The target was the protease inhibitor Inh from Rhodobacterales.

Target sequence: MMRCLVACLICAATPLWAEEPLDGAAFEARVTGKTLTFQVQGQSYGAEQYLPGRRVIWAFDGGPCHAGHWFEPDPGRICFRYDHDPGDLQCWAFFDDGGQLRARFEGALPQDDLIEARRSPVPLACPGPDVGV

Starting nanobody, numbered sequentially along its chain: QVQLVESGGGLAKPGGSLRLSCVATGTISNAISVGWYRQAPGKDRELVAEIKLLVFKKYADSVKGRFTISRDDAKNAVYLQMSDLKSEDTAVYYCNIKIPRDDYSYGDYDDYWGQGTRVTVSS

The predicted pose of the binder on its target:
């Protein structure tokens, strides 16, 4: 008694997560306790340290460190407010692109997306005493 | 103090192209924002295009797909490539750059403007 099992159609094609932005909980789980470096079009752009309590420390490549925090006003919309410029709210969509984060600035062109280049538990190296004050 | 010198304005026909240039007298590599604004007679100055947070290009809806902003930090320059020009693009175009002050304790940018370059698109 030979039975060929048709092994088709049980695995529903689940969409890859690369096309849907991370929500705040997924983003938080991915980044908290890490320092991420970002590139744009293959050039070093900056680094962000993610701290507990949705706190961040950002530096542009070669620039000073800036403290701030992030929040999620709408699902998949991750917004940052930095202490040095509290009137300037920066909002992003974050995508999981094959294990790397890809960040799209709200209203910007997709070809300008940030790509995660490195992820490390090592704190961001900030010169001078002005960080966080 | 940074000074901005715009050039490349002039007369164009509908469907034509112009390239505006804005050259700074000092380094602009730390400029957090660079942009082009325009003002038509009897209208308020409006944003045309900007590069925000060093790299992110944003455009007014009326120019999307026709205009391209770029910067060349080695030349201390900002450009606006204008293609498929229309009569409603007629305006004085102003270059703007925002440079963080050395002392971030004030939370401000130094805001620099050019004197403008006129673009006329005659039907």
């Amino acid at each position: 008694m030979m039975r060929c099992l048709v092994a088709c159609l049980i695995c529903a094609a689940t969409p890859l997560w690369a096309e849907e932005p991370l929500d705040g909980a997924a983003f938080e789980a991915r980044v908290t306790g890490k320092t991420l470096t970002f590139q744009v079009q293959g050039q070093s752009y900056g680094a962000e340290q993610y701290l507990p309590g949705r706190r961040v420390i950002w530096a542009f490549d070669g620039g000073p460190c800036h403290a701030g925090h992030w929040f999620e006003p709408d699902p998949g919309r991750i917004c940052f407010r930095y202490d040095h410029d509290p009137g300037d709210l920066q909002c992003w969509a974050f995508f999981d692109d094959g294990g790397q984060l890809r960040a799209r600035f709200e209203g910007a062109l997709p070809q300008d997306d940030l790509i995660e280049a490195r992820r490390s538990p090592v704190p961001l190296a900030c010169p001078g005493p002005d960080v966080g004050v | 103090q940074v000074q901005l010198v715009e050039s490349g304005g002039g007369l164009a026909k509908p469907g034509g192209s112009l390239r505006l240039s804005c050259v700074a007298t000092g380094t602009i590599s730390n400029a957090i924002s660079v942009g082009w604004y325009r003002q038509a007679p009897g209208k308020d100055r409006e944003l045309v295009a900007e590069i925000k947070l060093l790299v992110f290009k944003k455009y007014a809806d009326s120019v999307k797909g026709r205009f391209t902003i770029s910067r060349d930090d080695a030349k201390n320059a900002v450009y606006l490539q204008m293609s498929d020009l229309k009569s409603e693009d007629t305006a004085v175009y102003y270059c703007n750059i925002k440079i963080p002050r050395d002392d971030y304790s004030y939370g401000d940018y130094d805001d620099y403007w050019g004197q403008g370059t006129r673009v006329t698109v005659s039907s």

All structures and outcomes described here were computed predictions, and none was tested by experiment.

Following I32V, L54V, Y59L and Y104R, the binder was predicted to bind far less tightly than the starting design. Its Ile32 in CDR1 and Leu54 in CDR2 had rested against target Phe60, Tyr104 in CDR3 had lain on target His84, and Tyr59 had grazed target Leu109. Two shorter valines may have left Phe60 poorly covered, but the variant had no reliable pose in which to check this.

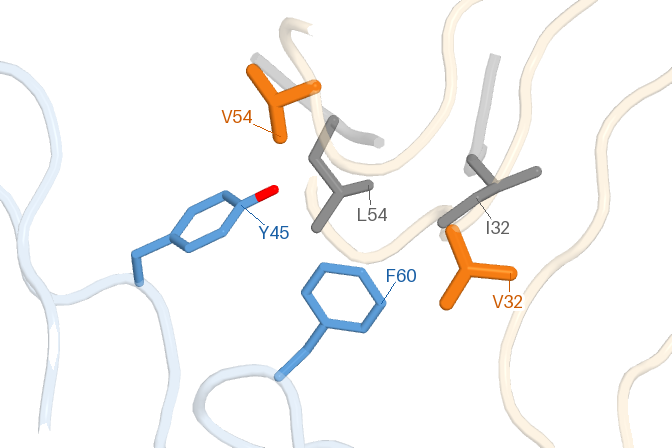
L54V and I32V near target Tyr45 and Phe60, with old side chains gray, new ones orange and target residues blue. Throughout, dashed lines are the polar contacts of just the one model drawn; the discussion ignores those that don't recur across predictions.

For the K57P variant, predicted binding was worse. Lys57 in CDR2 had only brushed target residues 107 to 109 and Asp112, yet the complex became uncertain without it. Proline removes both a positive charge and a backbone NH, either of which might have mattered near an aspartate.

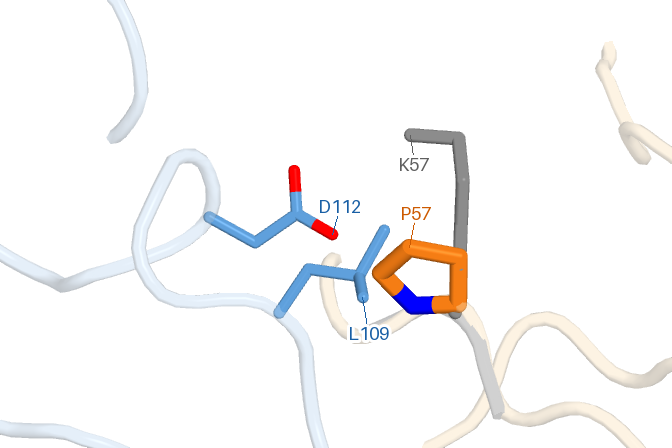
K57P, laid onto the earlier pose, near target Leu109 and Asp112.

When I32V, L54N, V55L and Y109F were applied, computed binding went down sharply. Besides altering both residues on target Phe60, they enlarged Val55, which had sat against target Val40 and Tyr45, and took the hydroxyl from Tyr109, which had hydrogen-bonded to target Asp85. No dependable pose emerged, and no single mutation could be blamed.

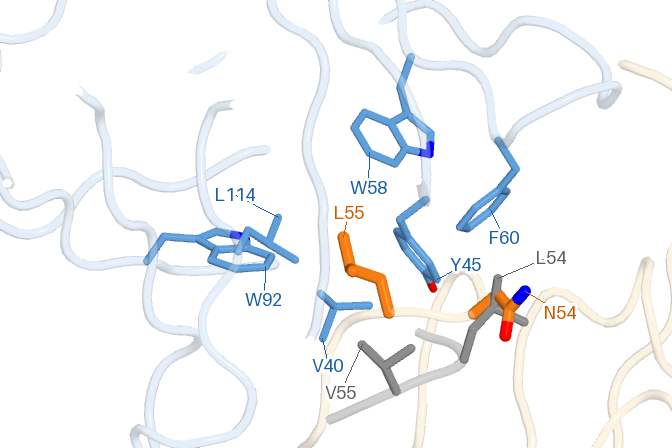
V55L and L54N among target Val40, Tyr45, Trp58, Phe60, Trp92 and Leu114.

Under L53K, K58Y, Y104D and Y109K, predicted affinity fell. Leu53 had nestled against target Gln90 and Phe105, and Lys58 had hydrogen-bonded to the backbone of target Glu106. The variant could not be placed with confidence. A charge in the leucine's greasy position was one plausible cost, and the loss of two CDR3 tyrosines another.

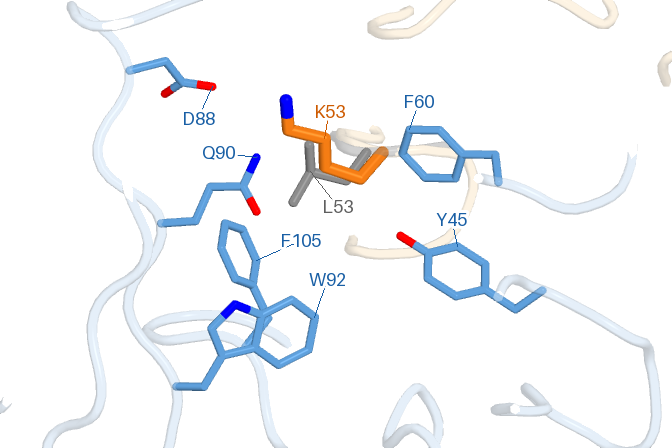
L53K, laid onto the earlier pose, near target Tyr45, Phe60, Gln90 and Phe105.

The variant with L54D, V55G, F56P and Y109A seemed, in the prediction, to bind far less strongly. It stripped three consecutive hydrophobic side chains from CDR2, along with the tyrosine on target Asp85. Little nonpolar surface remained to meet the target's aromatic rings, which probably explained the lack of a settled pose.

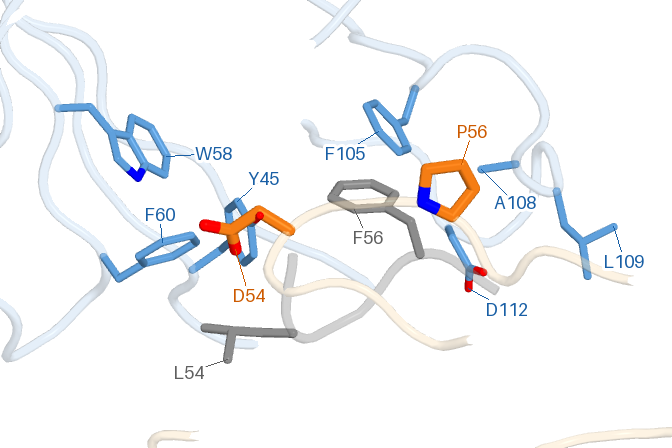
F56P and L54D, laid onto the earlier pose, near target Tyr45, Phe60 and Phe105.

Following S105Y, the binder was expected to bind about as tightly as before, and the mutation was not kept. Ser105 in CDR3 had made no steady contact, and the tyrosine only skimmed target His66, apparently burying too little of its ring to help.

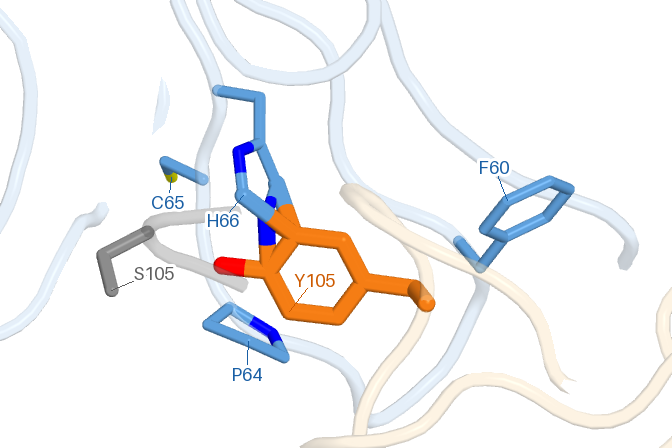
S105Y near target Phe60, Pro64, Cys65 and His66, with the old binder laid onto the new pose.

For F56P alone, modelled binding was far worse. Phe56 had been surrounded by target Tyr45, Trp92, Phe105, Ala108, Asp112 and Leu114, a largely hydrophobic pocket well suited to an aromatic ring. No credible pose survived, presumably because proline could not fill the pocket and also constrained the loop.

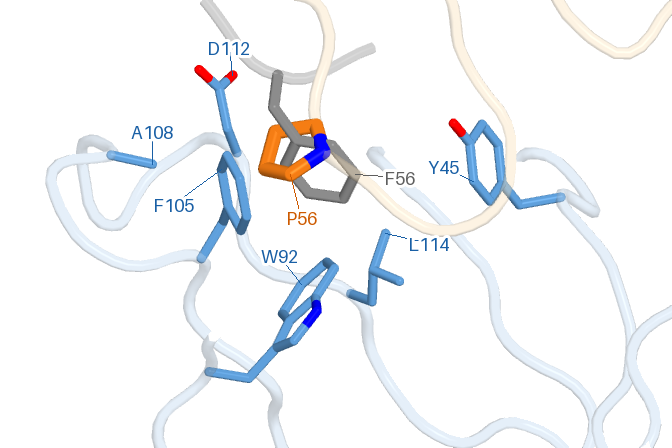
F56P among target Tyr45, Trp92, Phe105, Ala108, Asp112 and Leu114.

When K57G was applied, predicted binding went down, and the pose was again uncertain. Glycine retains the backbone NH that proline lacks, so the two results together suggested that the lysine's length or charge mattered near target Asp112, despite its faint contacts.

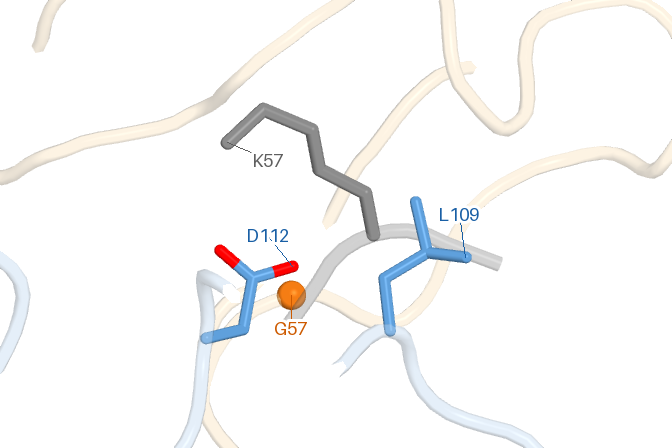
K57G near target Leu109 and Asp112.

Under L54G, computed affinity dropped and the binder's placement became unclear. Glycine removed the side chain that had leaned on target Phe60 and loosened the backbone, implying that this position needed some bulk.

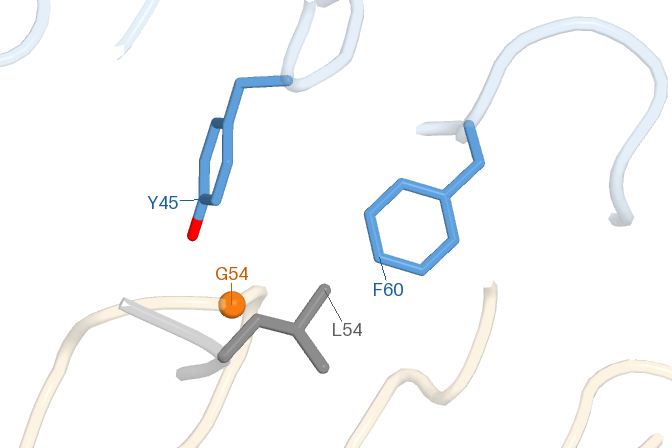
L54G near target Tyr45 and Phe60.

The G107T variant appeared to bind about as strongly as the starting design in the prediction, and was set aside. Where the CDR3 glycine had hardly reached target His84 and Asp85, threonine lay against Asp85. Binder Ile32 meanwhile lost touch with target Phe60, perhaps cancelling the gain.

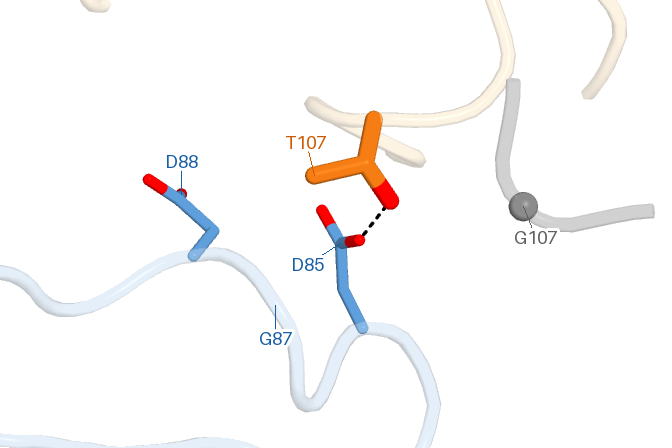
G107T near target Asp85, Gly87 and Asp88, with the old binder laid onto the new pose.

Following L54Y, the binder was predicted to bind far more tightly, and this became the best design so far. Tyrosine met target Phe60 as leucine had, and its broad ring probably matched that aromatic partner better. The gain came even though binder Ile32 left Phe60 and binder Lys52 lost its salt bridge to target Asp88, so the contacts alone did not explain its size.

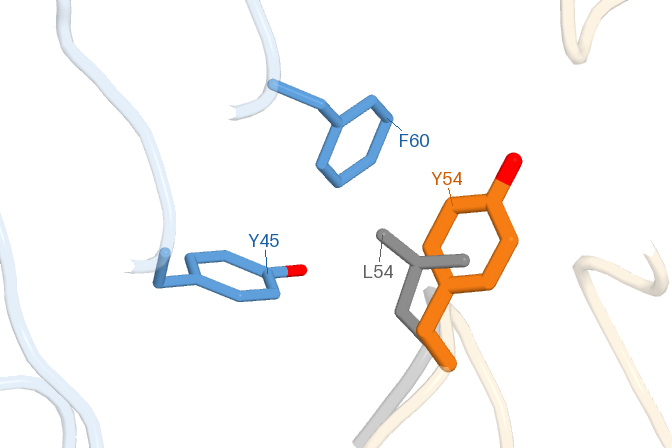
L54Y near target Tyr45 and Phe60.

For K58N, made on the Tyr54 design, predicted binding was worse. Lys58 had stretched across target Phe105, Gly107 and Ala108 and hydrogen-bonded to the Glu106 backbone. Asparagine touched Gly107 and bonded to the Ala108 backbone instead, apparently too short to reach Phe105 and Glu106.

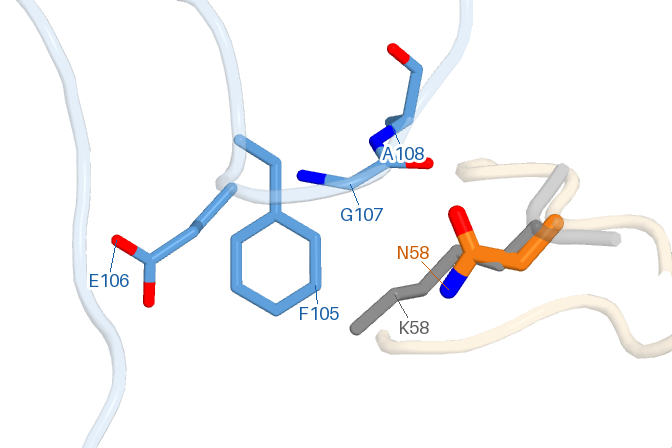
K58N beside target Phe105, Glu106, Gly107 and Ala108.

When K52R, L53D, D103E and Y106A were applied, modelled binding fell steeply, leaving no trustworthy pose. Lys52 and Leu53 had both lain on target Phe105, Asp103 had grazed target Pro64, and Tyr106 had covered target Phe60 and His66. Burying a carboxylate at position 53 or deleting the ring at 106 could each have been costly.

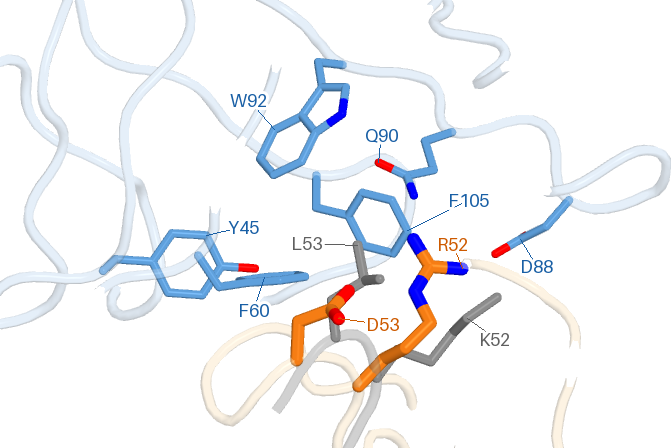
L53D and K52R, laid onto the earlier pose, near target Asp88, Gln90 and Phe105.

Under L53D, V55H, Y59R and Y104H, expected affinity went far down, with no convincing pose. Val55 had been in contact with target Tyr45, Tyr59 with target Leu109, and Tyr104 with target Pro64 and His66. Every variant with a charge at position 53 had now fared poorly, though always alongside other mutations.

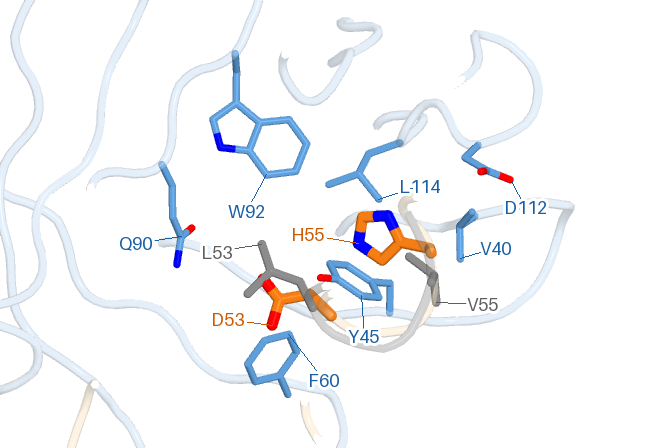
V55H and L53D, laid onto the earlier pose, near target Val40, Tyr45, Phe60 and Trp92.

The K57R variant seemed, by prediction, to bind more strongly, and became the best design so far. In the Tyr54 design, Lys57 had formed a salt bridge and a backbone hydrogen bond with target Asp112. Arginine kept both, settled against target Leu109 and added a main-chain hydrogen bond with it. Binder Tyr106 also gained a main-chain bond with target His84. The larger side chain likely helped by offering more surface while preserving the charge.

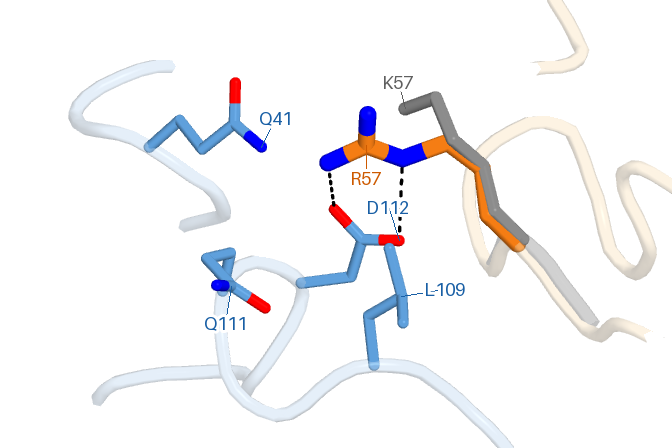
K57R near target Gln41, Leu109, Gln111 and Asp112.

Following K58R, D103S, S105Y and Y109R, the binder was predicted to bind more tightly still, and all four were carried forward. Arg58 kept the lysine's contacts, while Ser103 largely withdrew from target Pro64. Tyr105 now rested on target His84 and Pro86, and Arg109 replaced a hydrogen bond to target Asp85 with salt bridges to both Asp85 and Asp88. Binder Tyr106 gained contact with target Phe60, and Phe56 lost target Ala108. Better charge pairing with this acidic loop was a plausible cause, but the credit could not be divided.

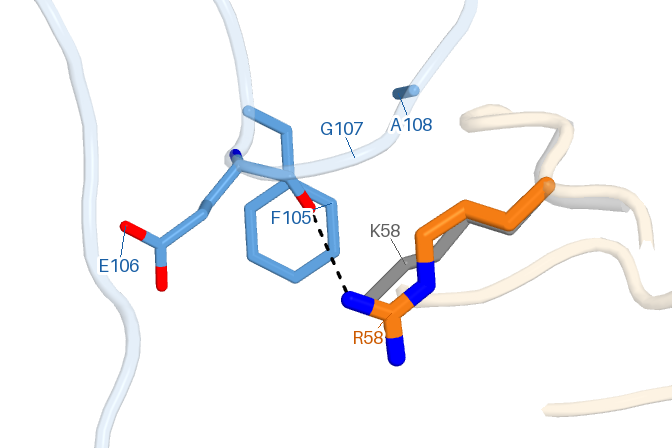
K58R beside target Phe105, Glu106, Gly107 and Ala108.

For the L53V variant, computed binding was far worse than for the best design so far. Valine preserved the backbone hydrogen bond to target Tyr45 and the contact with Phe105, but touched Phe60 in place of Gln90, and binder Tyr106 came away from Phe60. Hydrophobicity alone was apparently insufficient here, and leucine's length and shape seemed to matter.

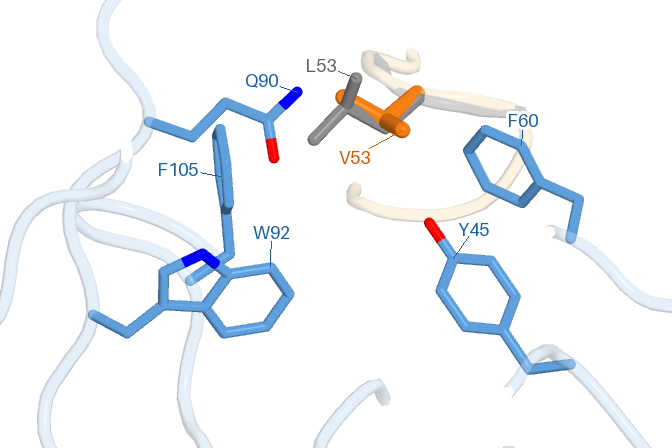
L53V among target Tyr45, Phe60, Gln90, Trp92 and Phe105.

When V55A, R57N, Y106Q and R109N were applied, predicted binding dropped greatly and no reliable pose remained. Both arginines had formed salt bridges with target aspartates, which neutral asparagines cannot do. The variant also shortened the valine on target Val40 and Tyr45 and removed the ring spanning target Phe60, His84 and Asp85. Any of these losses may have contributed.

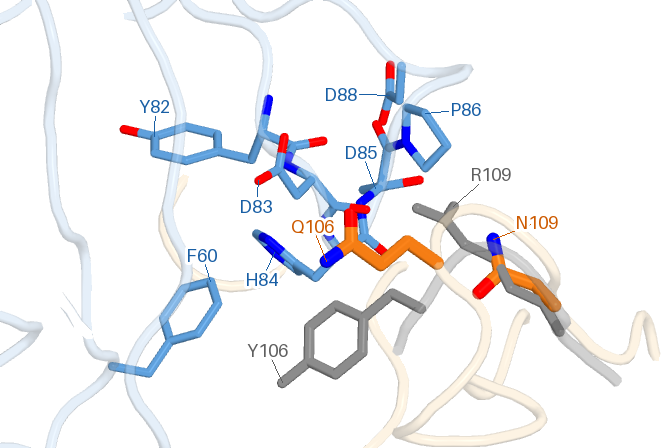
Y106Q and R109N, laid onto the earlier pose, near target Phe60, His84, Asp85 and Asp88.

The best design overall carried L54Y, K57R, K58R, D103S, S105Y and Y109R. It had a confidently modelled interface and was predicted to bind far better than the starting design.

Final sequence: QVQLVESGGGLAKPGGSLRLSCVATGTISNAISVGWYRQAPGKDRELVAEIKLYVFRRYADSVKGRFTISRDDAKNAVYLQMSDLKSEDTAVYYCNIKIPRDSYYYGDRDDYWGQGTRVTVSS

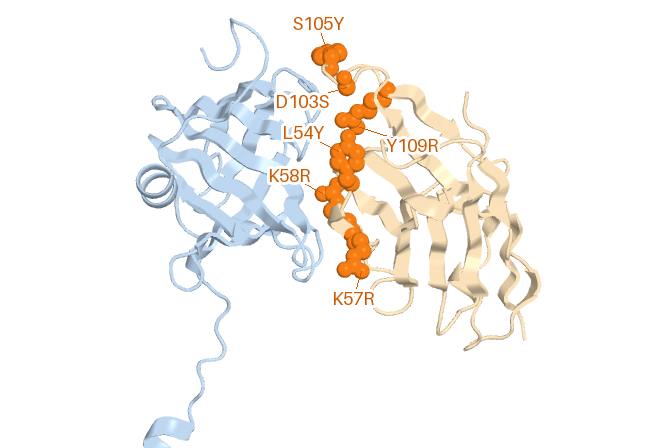
The final complex, with the target pale blue, the binder pale orange and side chains that differ from the start as orange spheres.

The predictions favored a hydrophobic CDR2 core against the target's aromatic strands: leucine at 53 beside target Gln90 and Phe105, tyrosine at 54 on target Phe60, valine at 55 on target Val40 and Tyr45, and phenylalanine at 56 in the pocket lined by target Tyr45, Trp92, Phe105 and Leu114. Around this core they favored long, positive side chains, with arginine at 57 for target Asp112 and lysine or arginine at 58 for the Glu106 backbone. In the final model, binder Lys52 again paired with target Asp88. CDR3 supplied tyrosines at 104 to 106 over target Pro64, Phe60, His84 and Pro86, and Arg109 for target Asp85 and Asp88, although their individual worth was less certain.

The changes most clearly disfavored were valine at 53, glycine at 54, proline at 56, proline or glycine at 57 and asparagine at 58. Charged residues at 53 also looked best avoided, though they were only tried in combination with other mutations.